Biochemist: Which surface of the bacterial competence protein ComFB does this 82-residue minibinder cover?

The target is: MMRFDSIHNYYETLVVRELIQTFVEDIRDMDEDYLQDIVCIALNMLPSRYVRHDVDMAFFLTTNERIEMDKAVADAVIKAKKHVDEQYDEDDGANRANTF

The starting binder is: HRRRAKKAADDEDDDDKIREILRRLLQAFDRILDAAEGGGEDADRYLREFDEAVKKAAKSKSPALRLIVRLMKRLVRWLKSN

The predicted pose of the binder on its target:
Amino acid sequence: MMRFDSIHNYYETLVVRELIQTFVEDIRDMDEDYLQDIVCIALNMLPSRYVRHDVDMAFFLTTNERIEMDKAVADAVIKAKKHVDEQYDEDDGANRANTF
Amino acid sequence: HRRRAKKAADDEDDDDKIREILRRLLQAFDRILDAAEGGGEDADRYLREFDEAVKKAAKSKSPALRLIVRLMKRLVRWLKSN
């Protein structure tokens, strides 16, 4: 079985950091399914940046590249949260109509 | 009314406790990232602070906090791997 433990999409690191940074004040949004939905949607809005730590971190870590990545991540997380929140509101309405 | 006030305080304490753990996790994580990106020399200190926050988080019943901790531990281990 091939293992990919050393291979990492660096946007996953940045999305998780941004998610916590953005929502630390809203503990109700800490549901596991809710967080996973946001992370998935945000990552699907971002390009992939697969890296191996010992080589690609040195190449990948220029100040300008990090600034652009942080901007893209912040935008993706905000849009992903908005999308998930809108889905939950629509699902609540649909569920009530279905359960009558 | 005494039961209502006690319950409200317990709920707020749980939220505040989880929030504090998340802040400590994020703070240590940011410093570890900075060290990995060539920004600092105090990685050992922030790794210890991260581990302390992880220990506090392990006591929590919050599934979301457990997921975040699991993800962050994997990311920190990857960052340390060299």

Structural biologist: A mostly helical face, with hydrophobic side chains flanked by charged ones, plus neighbouring loops. The binder lays its first and third helices across it. All the structures and binding outcomes here are computed predictions, not experimental measurements.

Biochemist: What happens with L22R+L26F in the binder's first helix?

Structural biologist: The pair is predicted to weaken binding. Binder L22 originally rests against target I20, V24 and I27, and L26 against target R17, I20 and Q21. The candidate cannot be placed reliably, so its contacts are unknown. A charge and a bulkier ring may suit this hydrophobic patch poorly, but their effects cannot be separated.

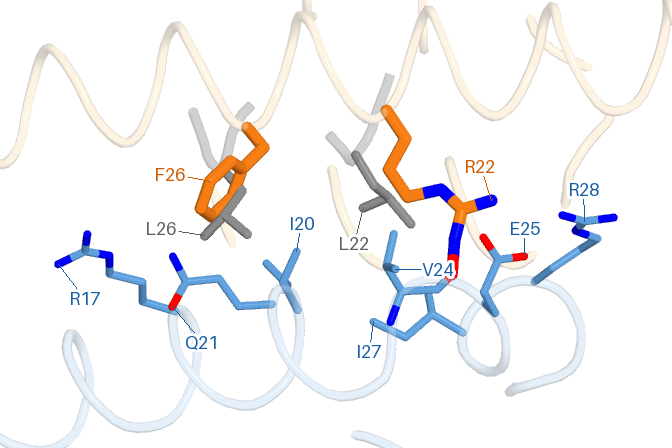
L22R+L26F is shown near target I20, Q21, V24 and I27, with old side chains gray, new ones orange and target residues blue. Dashes in these pictures mark polar contacts in a single prediction; the discussion ignores those that don't recur across predictions.

Biochemist: And reversing a charge on that helix with R19E?

Structural biologist: It scores level with the starting design, which remains the incumbent. Arginine forms a salt bridge with target E25; glutamate still touches E25 but pairs with target R28. One ion pair plausibly substitutes for the other.

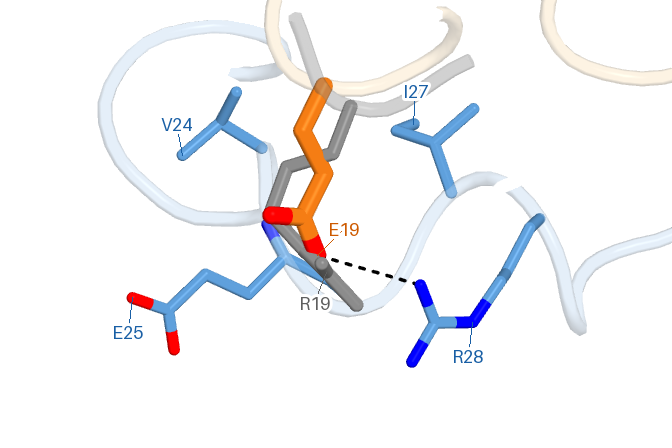
R19E is shown beside target E25 and R28.

Biochemist: How about A36M+L79E?

Structural biologist: The predicted effect is negative. Binder A36, in the first helix, grazes target H53 and M57, while L79, in the third, hydrogen-bonds to H53 through its backbone. No dependable arrangement emerges for the candidate, so contacts cannot tell us whether bulk or charge is responsible.

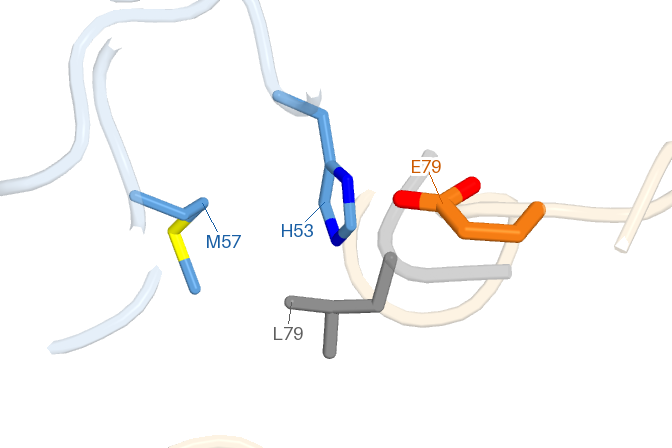
L79E is shown near target H53 and M57, with the candidate laid onto the earlier design's pose.

Biochemist: What does D15N do?

Structural biologist: Predicted binding is essentially unchanged, and the incumbent stays. This first-helix aspartate has no consistent partner, and asparagine only brushes target R28. Binder L33 loses contact with target T13, at no evident cost.

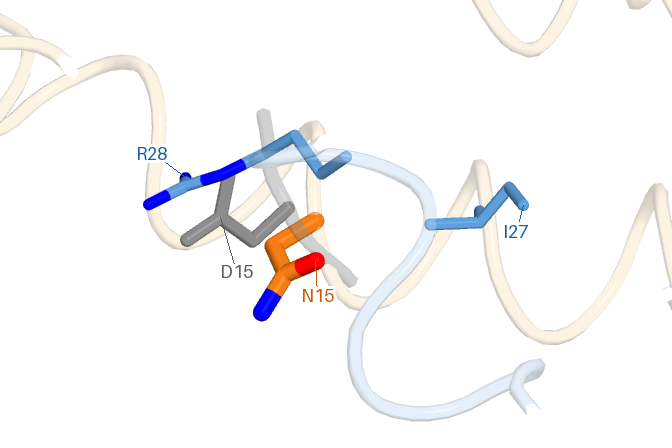
D15N appears with target I27 and R28.

Biochemist: What about two glycines, R3G+A64G?

Structural biologist: That candidate scores above the incumbent and replaces it. Binder position 3, in a loop, has no lasting target contact either way. In the third helix, A64 leans on target M30, whereas G64 makes a backbone-to-backbone hydrogen bond with it, perhaps because losing the methyl lets the chains approach. Binder S62 also gains a hydrogen bond to the backbone of target R28, and binder I68 reaches target L19, while binder R23 loses its salt bridge to target E25. Neither mutation is tested alone.

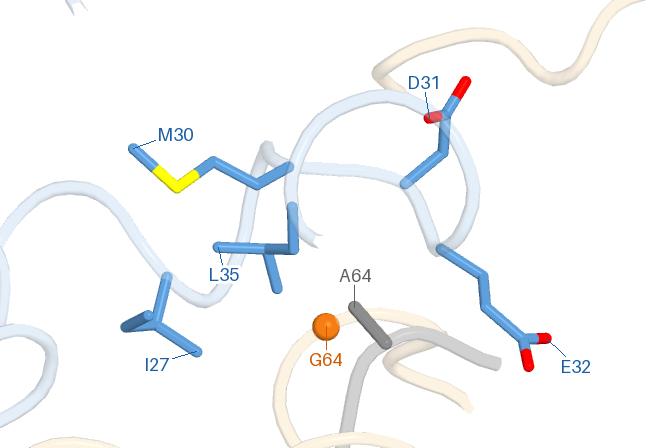
A64G is shown among target M30, D31 and E32.

Biochemist: On that background, how does W78R+N82Q fare?

Structural biologist: It is predicted to strengthen binding greatly, and both mutations carry forward. In the third helix, W78 spreads over target S6, H8, V51, R52 and H53 and hydrogen-bonds to the S6 backbone. Arginine keeps the H8 contact and adds a salt bridge to target E12. At the binder's tip, N82 only skims target H53 and D54, while the longer glutamine settles against both and hydrogen-bonds to the backbone and side chain of D54. Together, these polar pairings seem to outweigh the broad aromatic contact.

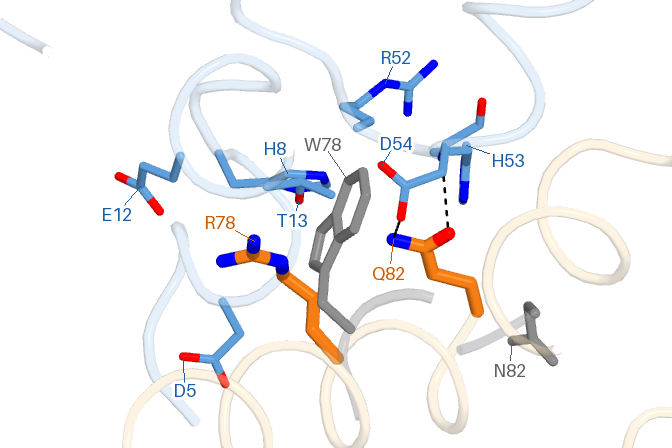
W78R+N82Q is shown with target H8, E12, H53 and D54.

Biochemist: And I18W+S62L?

Structural biologist: It scores far below the incumbent. First-helix I18 touches target R28, and tryptophan extends to target V24 and E25. In the binder's loop, leucine keeps serine's contact with R28 but loses the hydrogen bond to its backbone. Binder L67 and I68 also part from target Q36 and L19, respectively. The extra bulk may disturb the fit, and the missing bond may add to the cost.

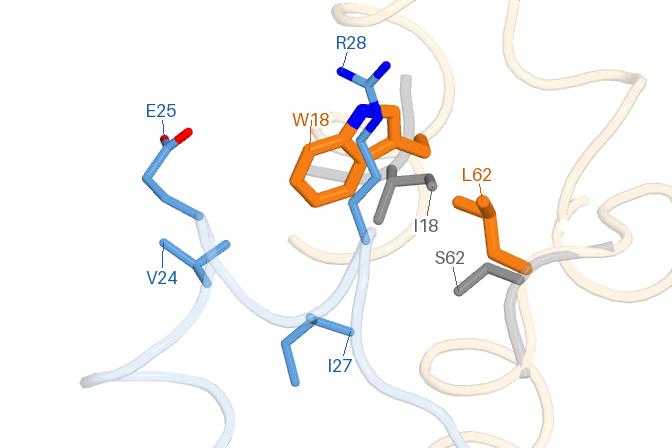
I18W+S62L appears beside target V24, E25 and R28.

Biochemist: What comes of L67A in the third helix?

Structural biologist: The predicted effect is positive, making this the incumbent. Leucine contacts target E32, L35 and Q36; alanine keeps only E32. Neighbouring binder I68 now meets target L35 instead of L19, and binder L75 leaves target T13. My inference is that a smaller side chain lets the helix seat more comfortably.

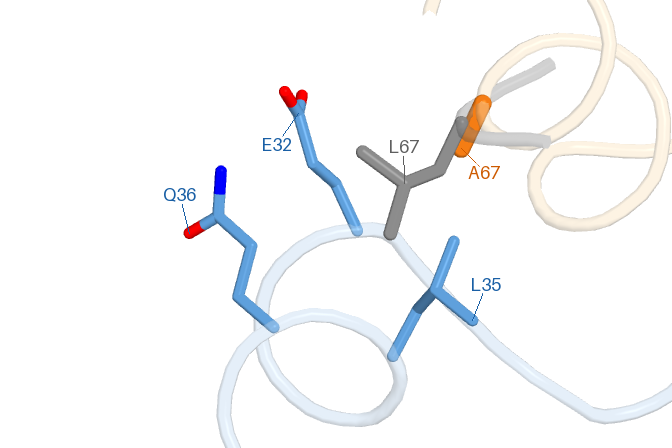
L67A is shown facing target E32, L35 and Q36.

Biochemist: How does E37Y+L65E compare?

Structural biologist: It is predicted to weaken binding sharply. First-helix E37 hydrogen-bonds to target Y10 and forms a salt bridge with target R66. Tyrosine keeps a bond to Y10 and touches target A58, but cannot supply the charge. In the third helix, E65 presses an acid against hydrophobic target I27, which leucine hardly reaches. Binder L22 loses target I20 and I27, and binder Q82 loses a hydrogen bond to target D54. Either mutation could be costly.

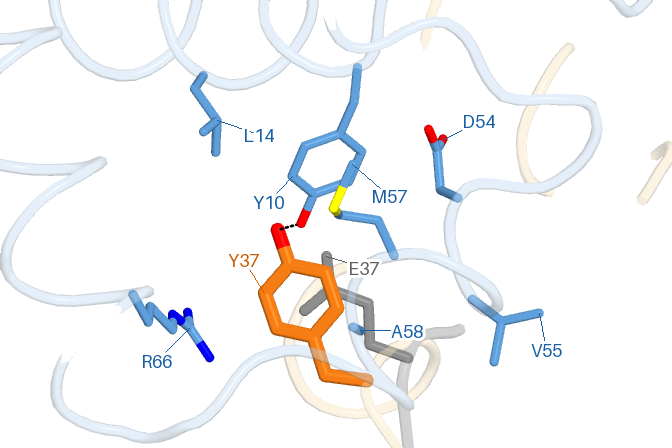
E37Y is shown with target Y10, A58 and R66.

Biochemist: What about R23E+A36G, both in the first helix?

Structural biologist: This candidate scores below the incumbent. Binder position 23 has no regular partner before or after, and position 36 stays at the fringe of target V55, so local contacts explain little. Hydrogen bonds disappear from binder E37 to target Y10 and from binder Q82 to target D54, possibly because glycine loosens the helix.

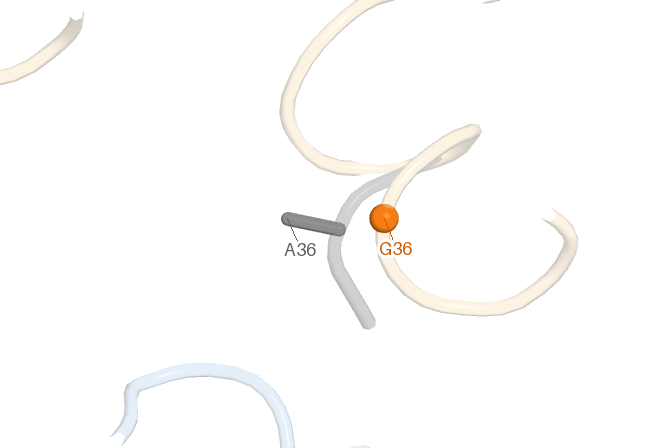
A36G is shown with no target residue close enough to draw.

Biochemist: And A67P+Q82R?

Structural biologist: The predicted effect is strongly negative. Arginine gives up glutamine's hydrogen bonds to target D54 and merely grazes target H53, V55 and D56. Proline touches target E32 as alanine does, but the nearby backbone bond between binder G64 and target M30 vanishes, suggesting a distorted helix. Either loss could matter.

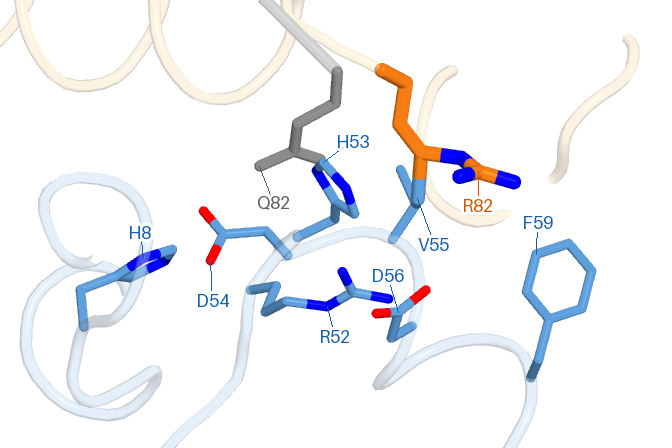
Q82R appears near target H53, D54, V55 and D56.

Biochemist: What does an aromatic ring do in R19F?

Structural biologist: The predicted effect is neutral, so the binder keeps R19. Phenylalanine trades the salt bridge with target E25 for packing against target V24 and E25, apparently an even exchange.

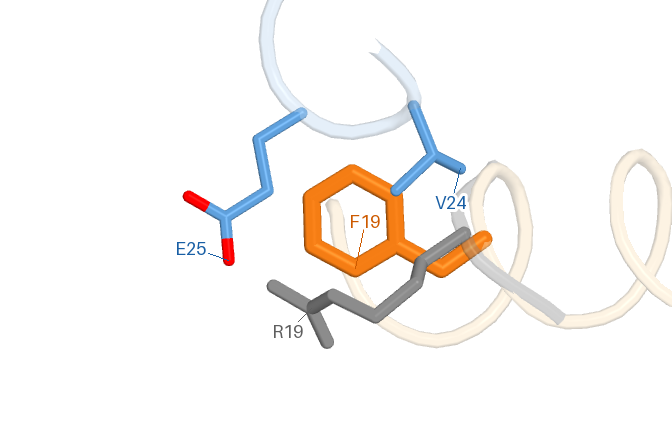
R19F is shown beside target V24 and E25.

Biochemist: How about R2P+D15Y?

Structural biologist: The pair is predicted to strengthen binding and becomes the incumbent. In the binder's opening loop, R2 has no stable partner, whereas proline lies against target Y34 and Y88. Binder D15, by now salt-bridged to target R28, gives way to a tyrosine that rests on R28 and hydrogen-bonds to target D29. Binder D14 picks up a salt bridge to R28, so the interface seems to widen without sacrificing that pairing. The credit belongs to the mutations jointly.

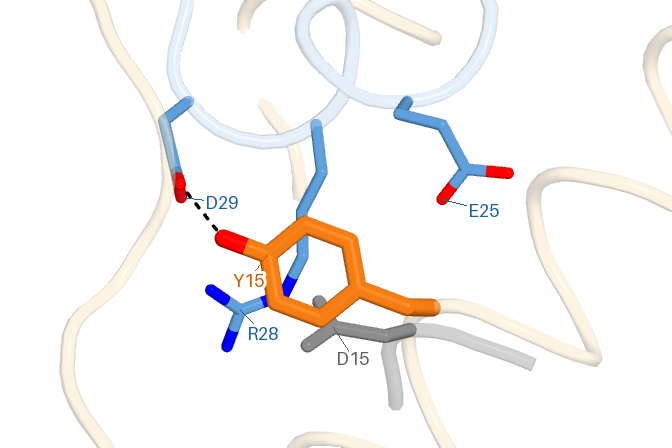
D15Y is shown with target R28 and D29.

Biochemist: What happens with R19W+L75N?

Structural biologist: It scores far below the incumbent. Tryptophan touches target E25 but loses arginine's salt bridge there and its contact with target V24. In the third helix, L75 sits against target V16, while asparagine instead hydrogen-bonds to target T13. Binder D14 and L22 also lose target R28 and I20, respectively. Since position 19 tolerates glutamate and phenylalanine, I suspect the lost leucine, though tryptophan's bulk may contribute.

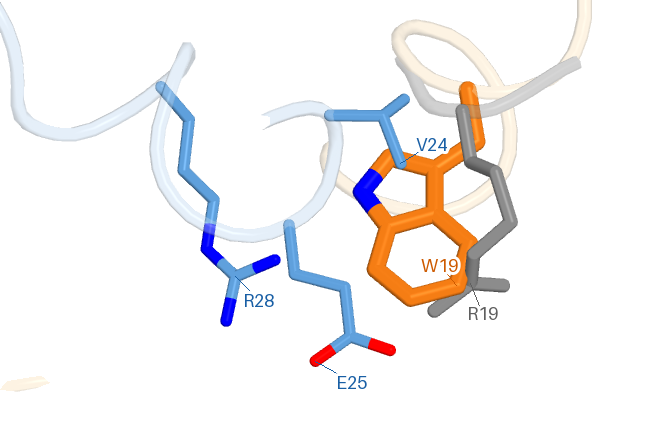
R19W appears with target V24, E25 and R28.

Biochemist: And Y15D+R78Y?

Structural biologist: Binding is predicted to weaken greatly. Aspartate restores its salt bridge to target R28, but tyrosine's bond to target D29 goes, as does binder D14's pairing with R28. At binder position 78, tyrosine retains target H8 but loses the salt bridge to target E12. That fits a preference for positive charge there, although no candidate isolates it.

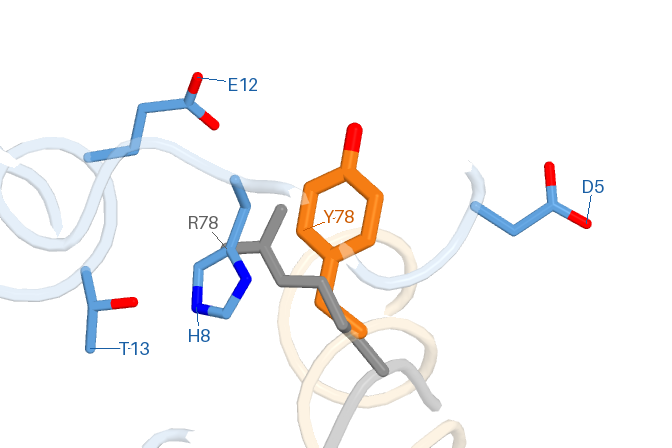
R78Y is shown near target H8 and E12.

Biochemist: What does H1P do at the binder's amino terminus?

Structural biologist: It scores about the same, and the incumbent stands. Histidine only brushes target Y88, and proline has no persistent contact, so little seems to be at stake.

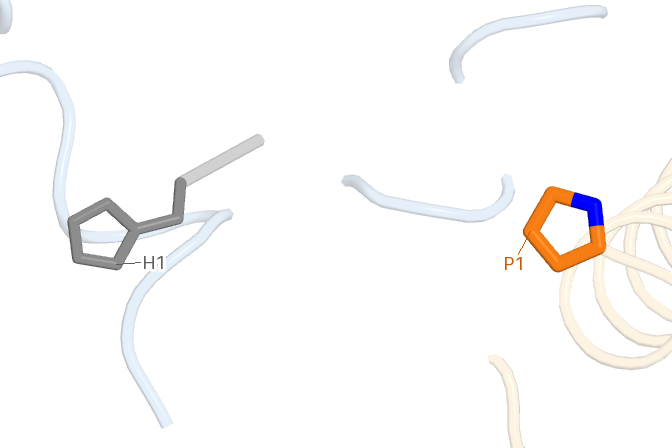
H1P is shown with the old binder laid onto the new pose and no target residue near enough to draw.

Biochemist: Which design comes out best overall?

Structural biologist: The one carrying R2P+R3G+D15Y+A64G+L67A+W78R+N82Q, which scores far above the start and has a confidently predicted interface.

Its sequence is: HPGRAKKAADDEDDYDKIREILRRLLQAFDRILDAAEGGGEDADRYLREFDEAVKKAAKSKSPGLRAIVRLMKRLVRRLKSQ

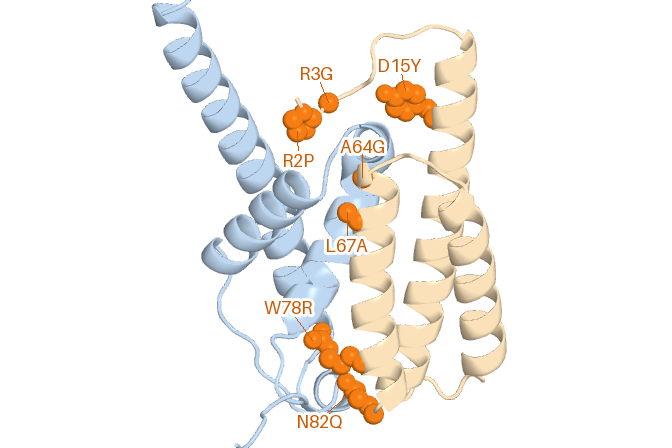
The whole final complex is shown with the target pale blue, the binder pale orange and side chains that differ from the start as orange spheres.

Biochemist: So what does this target want from a binder?

Structural biologist: The predictions favor a hydrophobic centre, with binder L22, I68, M72 and L75 covering target V16, I20, V24, I27 and L35. Around it they favor complementary charges: binder D11 and D14 for target R28, binder D30 and E37 for target R17 and R66, binder R70 for target E32, and binder R74 and R78 for target E12.

They also favor small residues at binder positions 62, 64 and 67, proline at 2, and hydrogen-bonding side chains, Y15 and Q82, that reach target D29 and D54. Binder position 19 is fairly permissive. They argue against polar replacements for the central leucines, extra bulk at 18 and 62, proline at 67, and giving up the polar pairings at 37, 78 and 82. Among the gains only L67A is isolated, so most of this advice is inferred from paired mutations and modelled contacts.